Scientist: The target is acyl-coenzyme A thioesterase 13 isoform X2 from Schizophora: MFKVTGGGDGRCIGEFRVAKSHLNAAGTLHGGFIATIVDHVTSYALMSTDSHPGTSVDLRVSYMSPAKESDDVIVDATTLKVGKSLAFIDCVLRKKSDGTIIAKGGQTKYVNFKK

The starting antibody Fv, numbered sequentially along each chain, is: VH: EVQLVQSGRGLVRPGGSLRLSCAASGFTFSDYGMSWVRQGPGMGLEWVSTIGAISDFTYYVDSVKGRFTISRDNSKDTLFLHMTSLRAEDTAVYYCAKALIPSTFTQDYESWGQGTLVTVSS VL: DIVMTQSPSTLSASVGDRVTITCRASQSIWEFLAWYQQKPGKAPKLLMYKADNLHTGVPSRFSGSGSGTEFTLTISSLQTDDFATYYCQKTYYPPYTFGPGTKVEIK

This is the structural model for those sequences.
């Protein structure tokens, strides 16, 4: 389960432990699940500003290292910019044990909605 | 058609533990986030915890963090709340609730269980 | 954390009255507000979602308005079935905080 452990001011930090249900057929953390985490945590980071949560324009994930069942993963998202129409948020997933980068990603969101 | 059937009442001493269950039917359980909402005697509604559709995310109100664990078994269409280190102020009716919109951050509760009374008393 | 408040805490009204209940958020929650009705001993029922959308099966005498920090629920002509407690709720991103409630009583 993903748990938020810190954040505010455009940042969201949390962690989860890799469970069997999160694995692909090769027994490593599923890339689609990672994308879901990136989407969720970057959106949560944006909501810690005074911005509308918006609509996804793009979602980016670069997969760098595998993670396995029972690994603890730290997820750290930071809002880079909130413009009039677009917001930009970055995200990094790391193994808690040694800091190895599992994935880097981010999201661009359309945020121009009436208050 | 949508039904959320909860476990029966619980009486527990302070420091004790209890596990609540909520059996779902009439919808694709694995598509929806699920929540627990409680209501103390004569009190308003208090959101307690939320779990994402595929157990991807869990969130808790600050007063229960570290003591309560939300979980689900999508193969049995069942939601759970494991409560430990219970206190008198946890005394409430606990409702399970189904989100209106599948697989989102949005928790508008369209369907509710019948409620389970939990009494924490010495 | 965002604090939700409601006014009035208690409202006395007669059948046929127009009733307006206000919910305020301490910071903007945009359109992400729901309204619930609860009768004693019963689970809450969803009335409105996204501030102004009527939930399926809810009578058309109920309406919602507002965005940002101030929201209203209006019952255009109060019926006997409408004497209940009404809660607002912030619905997007945790915590999914409820307001303290407004009790609508018979005058």
């Amino acid at each position: 389960m993903f748990k938020v452990t810190g954040g505010g001011d455009g940042r969201c930090i949390g962690e989860f432990r890799v469970a069997k249900s999160h694995l692909n057929a090769a027994g490593t953390l599923h890339g689609g699940f990672i994308a879901t985490i990136v989407d969720h945590v970057t959106s949560y980071a944006l909501m810690s500003t005074d911005s509308h949560p918006g609509t996804s324009v793009d979602l980016r994930v670069s997969y760098m290292s595998p993670a396995k069942e029972s690994d603890d993963v730290i997820v750290d998202a930071t809002t880079l910019k909130v413009g009039k129409s677009l917001a930009f948020i970055d995200c990094v997933l790391r193994k808690k044990s040694d800091g190895t980068i599992i994935a880097k990603g981010g999201q661009t969101k359309y945020v121009n909605f009436k208050k | 058609e949508v039904q959320l059937v909860q476990s029966g009442r619980g009486l527990v001493r302070p420091g004790g533990s209890l596990r609540l269950s909520c059996a779902a039917s009439g919808f694709t359980f694995s598509d929806y986030g699920m929540s627990w909402v409680r209501q103390g005697p004569g009190m308003g509604l208090e959101w307690v915890s939320t779990i994402g559709a595929i157990s991807d995310f869990t969130y808790y109100v600050d007063s229960v963090k570290g003591r309560f664990t939300i979980s689900r078994d999508n193969s049995k269409d069942t939601l759970f709340l494991h409560m430990t280190s219970l206190r008198a102020e946890d005394t409430a009716v606990y409702y399970c609730a189904k989100a209106l919109i599948p697989s989102t951050f949005t928790q508008d509760y369209e369907s509710w269980g019948q409620g389970t009374l939990v009494t924490v008393s010495s | 954390d965002i604090v939700m408040t409601q006014s009035p805490s208690t409202l006395s009204a007669s059948v046929g009255d127009r009733v307006t209940i206000t919910c305020r958020a301490s910071q903007s929650i945009w359109e992400f507000l729901a309204w619930y009705q609860q009768k004693p001993g019963k689970a809450p029922k969803l009335l409105m979602y996204k501030a102004d959308n009527l939930h399926t099966g809810v009578p058309s005498r109920f309406s919602g308005s507002g965005s940002g920090t101030e929201f209203t629920l209006t019952i255009s002509s109060l019926q006997t079935d409408d004497f209940a407690t009404y809660y607002c709720q912030k619905t997007y991103y945790p915590p999914y905080t409820f307001g303290p409630g407004t009790k609508v009583e018979i005058k």

All structures and binding effects here are computed, not measured in a laboratory.

Does light-chain Y92V weaken the interaction with the target?

Colleague: No, predicted binding is essentially unaffected. In CDR-L3, Tyr92 rests against target Met47 and Pro53, whereas valine only grazes Pro53. Light-chain Trp30 and Tyr93 now reach that proline, perhaps compensating. The starting design remains our template.

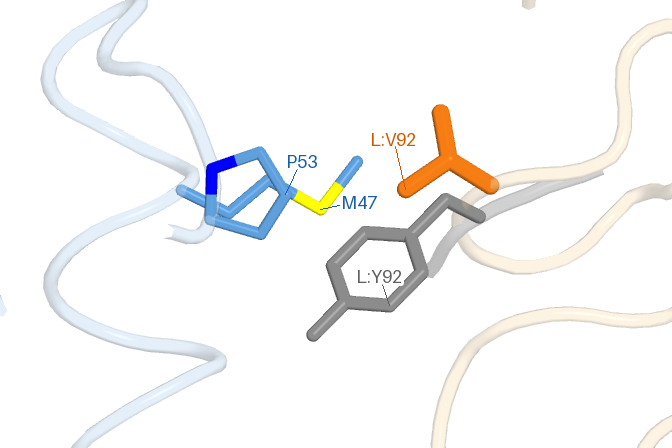
Light-chain Y92V beside target Met47 and Pro53, with the old side chain gray, the new one orange and target residues blue. The close-ups each come from a single predicted structure, whose polar contacts are dashed; the text counts only contacts that most of the models share.

Scientist: Is light-chain Y92I harmful or helpful to the complex?

Colleague: Neither; it is modelled as roughly neutral. Isoleucine keeps the contact with target Pro53 but loses Met47. Both mutants suggest that a smaller hydrophobic side chain is enough here, though we keep tyrosine.

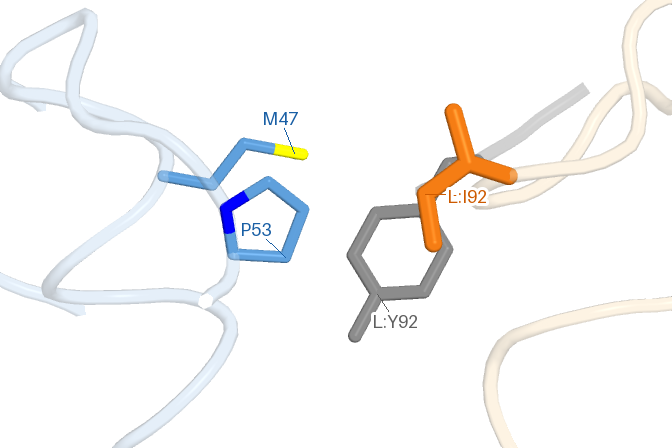
Light-chain Y92I with target Met47 and Pro53.

Scientist: Is heavy-chain T58A worth synthesizing if I want tighter binding?

Colleague: Likely yes, since predicted binding improves. This CDR-H2 position touches target Met1 as either threonine or alanine, while heavy-chain Tyr59 and Phe105 gain contact with target Tyr44. Removing the branched side chain may let those rings settle closer. This mutant becomes the template.

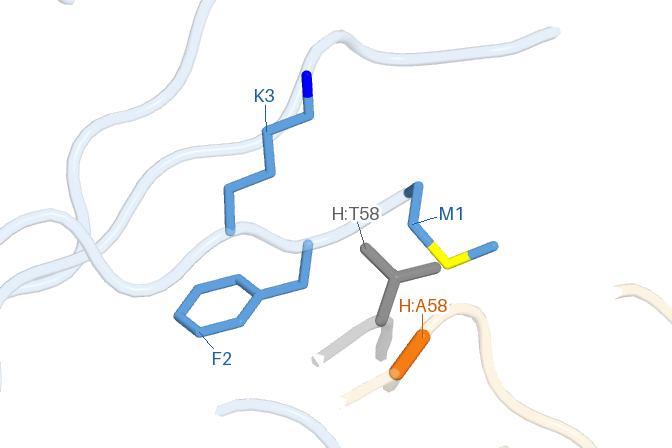
Heavy-chain T58A near target Met1, Phe2 and Lys3.

Scientist: Is the mutant with heavy-chain Y59M and F105L plus light-chain Y93G worse at binding than the template?

Colleague: No, it is predicted to be equivalent. Heavy-chain Tyr59 loses its hydrogen bond to target His40, and methionine merely brushes Met47. In CDR-H3, leucine keeps Phe105's contacts with target Ser43 and Tyr44 but trades His40 for Met47. Glycine gives up most of light-chain Tyr93's contact with target Tyr44 and Met47. The binder shifts and finds other contacts, which may offset these losses. The template stays.

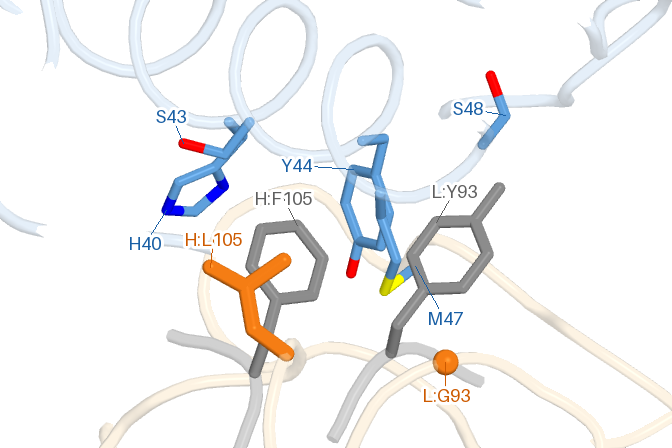
Heavy-chain F105L and light-chain Y93G with target His40, Ser43, Tyr44 and Met47.

Scientist: Does heavy-chain E110D weaken the interaction?

Colleague: No, the computed interaction is about the same. This CDR-H3 change shortens the side chain while keeping its charge, and neither version makes lasting contact with the target. We keep glutamate.

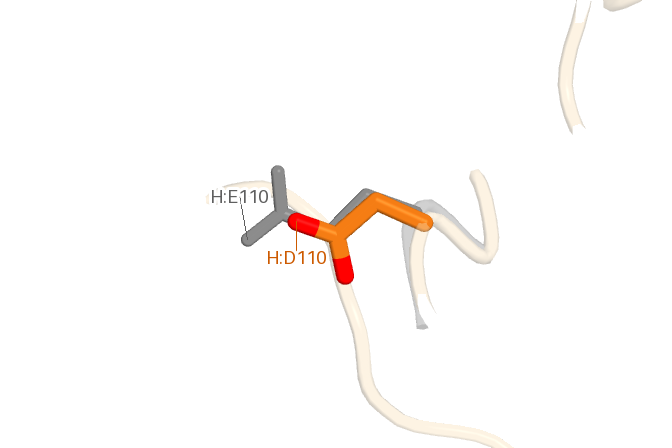
Heavy-chain E110D, with no target residue close enough to draw.

Scientist: Are heavy-chain D56H and light-chain W30G together harmful or helpful?

Colleague: Very harmful, by prediction. In the template, heavy-chain Asp56 hydrogen-bonds to target His22 and pairs backbone to backbone with Phe2. Light-chain Trp30, in CDR-L1, spreads across target Ser51, His52, Lys114 and Lys115, a surface glycine cannot cover. The mutant cannot be placed reliably on the target, so its contacts are unknown and either change could be responsible. We take neither.

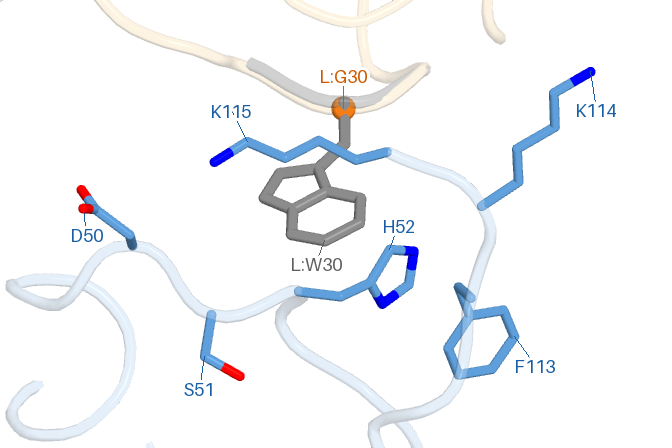
Light-chain W30G laid onto the earlier design's pose, near target Ser51, His52, Lys114 and Lys115.

Scientist: Is a mutant combining heavy-chain S55A and E110D with light-chain Y93F worth synthesizing?

Colleague: Likely yes; it is expected to bind better. Phenylalanine lies against target Tyr44 and Met47 as tyrosine does, but without the hydroxyl. Heavy-chain Ala55 just reaches target Met1, where serine has no stable contact, and neighboring Ile54 picks up target Phe33. Heavy-chain Asp110 still makes no steady contact. This mutant alone cannot apportion the credit, and all three changes enter the template.

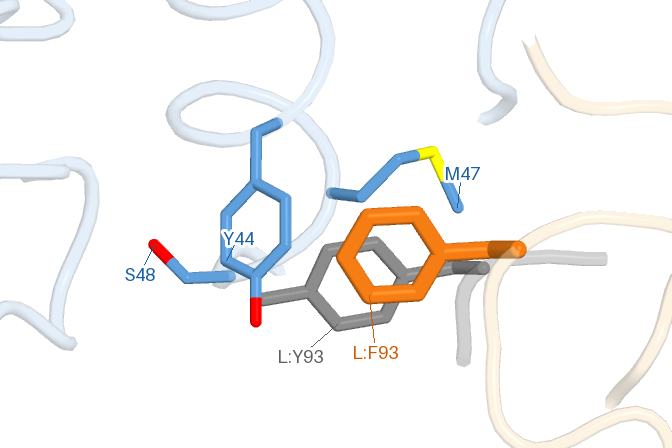
Light-chain Y93F with target Tyr44, Met47 and Ser48.

Scientist: Is the mutant with heavy-chain I51N and light-chain E31Y worse than the template?

Colleague: Yes, its predicted binding is worse. Light-chain Tyr31 preserves glutamate's hydrogen bond to target His52 and also leans against it. In CDR-H2, however, asparagine loses Ile51's contact with target Met1, and Ile54 leaves target Phe33. A polar residue may unsettle this hydrophobic patch, although the changes are not separated. Both are dropped.

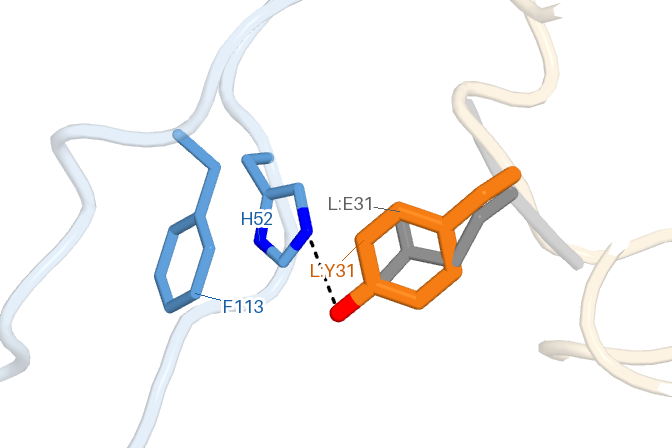
Light-chain E31Y near target His52 and Phe113.

Scientist: Does light-chain F93Y weaken the interaction?

Colleague: Yes, the modelled interaction weakens. Both rings touch target Tyr44 and Met47, and heavy-chain Ile54 loses target Phe33, too far away for a direct explanation. This reversal isolates the hydroxyl, which may be costly to bury beside methionine. Phenylalanine stays.

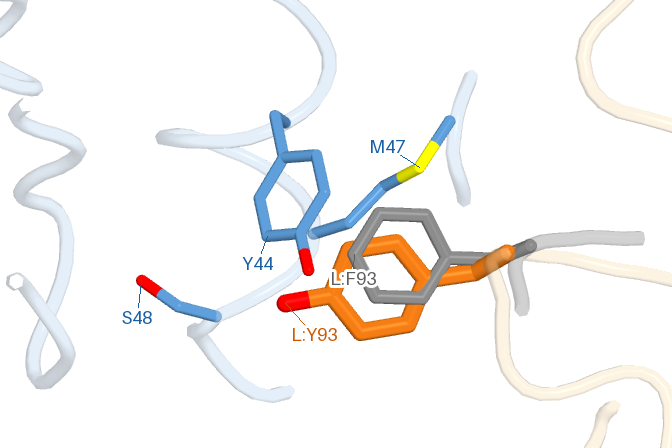
Light-chain F93Y with target Tyr44, Met47 and Ser48.

Scientist: Is light-chain F32Y with F93Q harmful or helpful?

Colleague: The prediction is strongly harmful. Tyr32 in CDR-L1 still meets target His52 and Pro53, and Gln93 still meets Tyr44 and Met47, so lost contacts do not explain it. Both changes put polar groups against largely nonpolar surfaces, plausibly at a cost in shedding water, but their shares are unknown. We keep both phenylalanines.

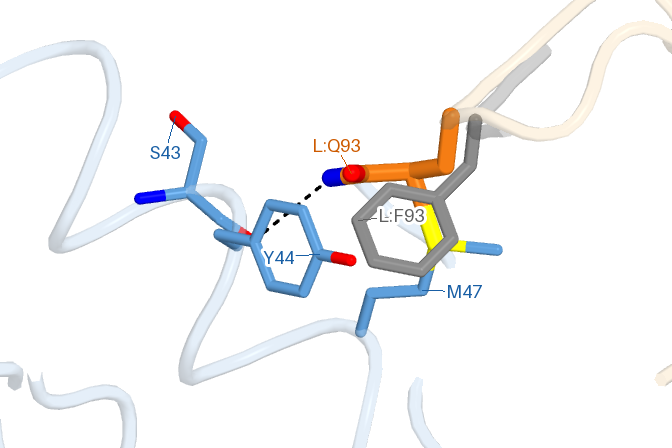
Light-chain F93Q with target Ser43, Tyr44 and Met47.

Scientist: Is light-chain T91S worth synthesizing?

Colleague: Likely yes, as predicted binding tightens. Neither residue holds a contact with the target, but heavy-chain Thr104 gains a hydrogen bond to target His40 and light-chain Glu31 nestles against His52. Losing a methyl group in CDR-L3 may let nearby loops adjust. Serine joins the template.

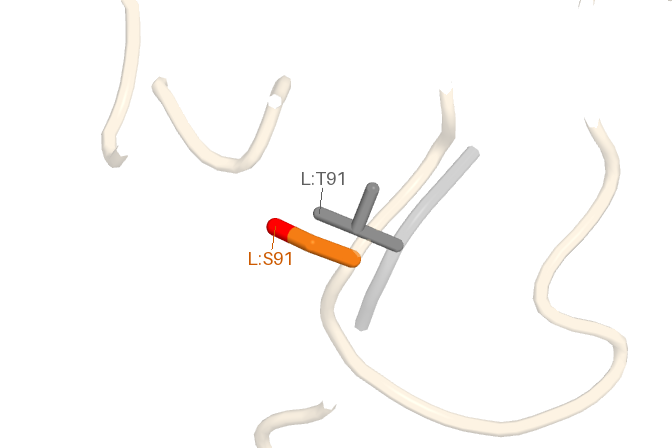
Light-chain T91S, with no target residue within drawing range.

Scientist: Is light-chain I29V worse at binding than the template?

Colleague: No, the two are computed to be equivalent. Neither isoleucine nor valine at this CDR-L1 position engages the target. The hydrogen bond from heavy-chain Thr104 to target His40 disappears, suggesting it is not decisive by itself. Isoleucine stays.

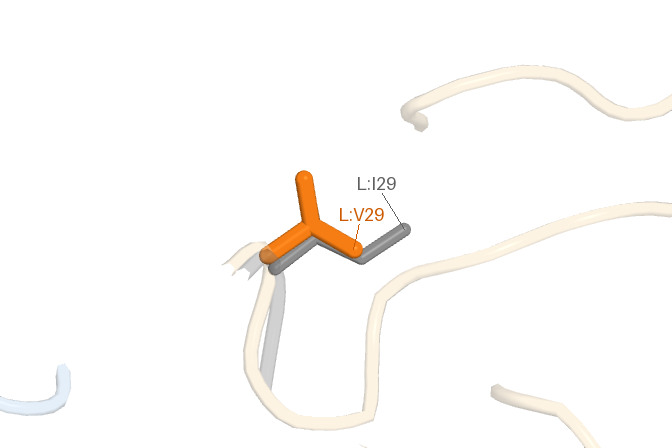
Light-chain I29V, with no target residue near enough to show.

Scientist: Does heavy-chain F57L weaken the interaction?

Colleague: Yes, the predicted weakening is large. Leucine retains phenylalanine's contact with target His40 and adds Phe2. Around it, though, heavy-chain Ile51 loses target Met1, Ile54 loses Phe33, and Asp56 loses its backbone bond to Phe2. Some new contacts form, but the flat ring seems needed to seat CDR-H2 properly, so we keep it.

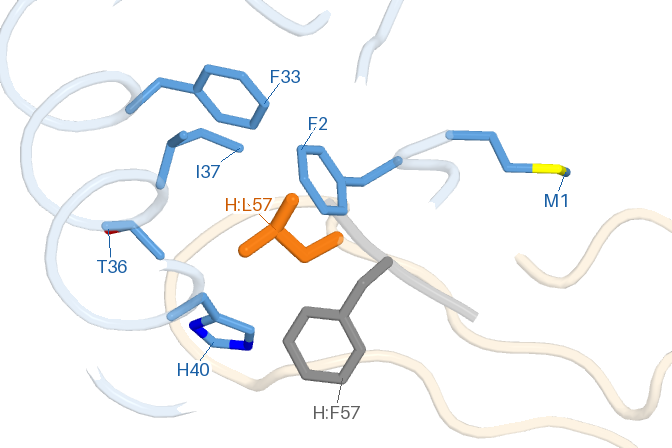
Heavy-chain F57L among target Met1, Phe2, Phe33 and His40.

Scientist: Are heavy-chain D56I and T106L together harmful or helpful?

Colleague: Helpful, according to the prediction. Isoleucine keeps aspartate's backbone bond to target Phe2 and trades contact with Phe33 for Phe2, Phe16, His22 and Ile37, a mostly hydrophobic pocket that should suit it better than a charge. Heavy-chain Phe57 gains target Val41, and Thr104 moves its hydrogen bond from target His40 to Asp39. Position 106 in CDR-H3 has no steady contact before or after, though an indirect contribution remains possible. Both changes are kept.

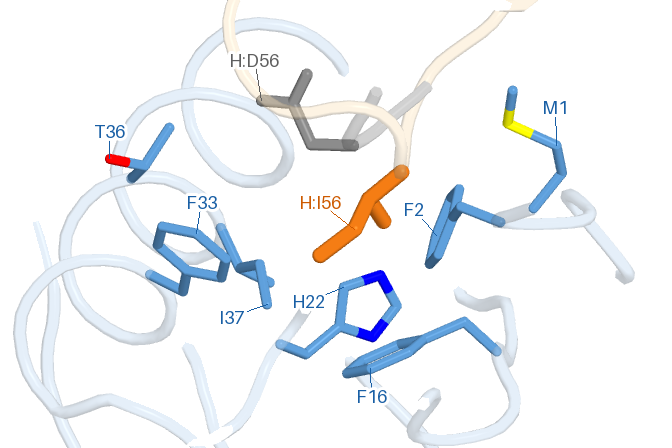
Heavy-chain D56I among target Phe2, Phe16, His22, Phe33 and Ile37.

Scientist: Which design is best overall?

Colleague: This last mutant, with a confidently modelled interface and far better predicted binding than the start. It carries heavy-chain S55A, D56I, T58A, T106L and E110D, and light-chain T91S and Y93F.

Its sequence is: VH: EVQLVQSGRGLVRPGGSLRLSCAASGFTFSDYGMSWVRQGPGMGLEWVSTIGAIAIFAYYVDSVKGRFTISRDNSKDTLFLHMTSLRAEDTAVYYCAKALIPSTFLQDYDSWGQGTLVTVSS VL: DIVMTQSPSTLSASVGDRVTITCRASQSIWEFLAWYQQKPGKAPKLLMYKADNLHTGVPSRFSGSGSGTEFTLTISSLQTDDFATYYCQKSYFPPYTFGPGTKVEIK

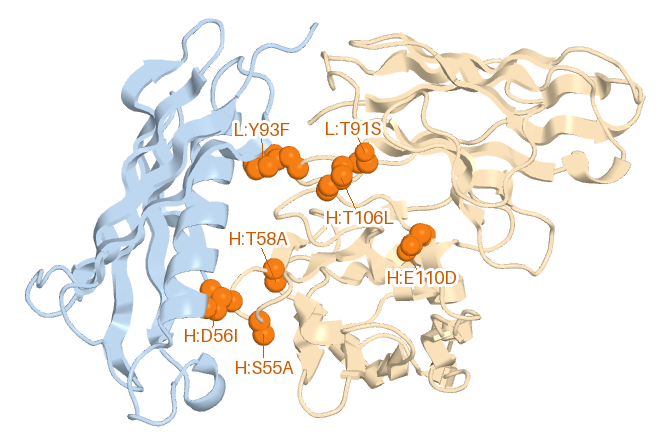
The whole final complex, with the target pale blue, the binder pale orange and side chains that differ from the start as orange spheres.

Scientist: What does this target want from a binder?

Colleague: The predictions favor a hydrophobic CDR-H2 against target Met1, Phe2, Phe33 and Ile37: isoleucines at heavy-chain 51, 54 and 56, phenylalanine at 57 and a small alanine at 58. Heavy-chain Tyr59, Thr104 and Phe105 supply rings and hydrogen bonds around target Asp39, His40 and Tyr44, though that arrangement appears adaptable.

On the light chain, they favor phenylalanine at 93 against target Tyr44 and Met47, a hydrophobic residue at 92 and a small serine at 91. Trp30, Glu31 and Phe32 cover the target loop around His52.

They argue against leucine at heavy-chain 57 and tyrosine at light-chain 93. With less certainty, since these come in pairs, avoid asparagine at heavy-chain 51, histidine at heavy-chain 56, glycine at light-chain 30, tyrosine at light-chain 31 or 32 and glutamine at light-chain 93.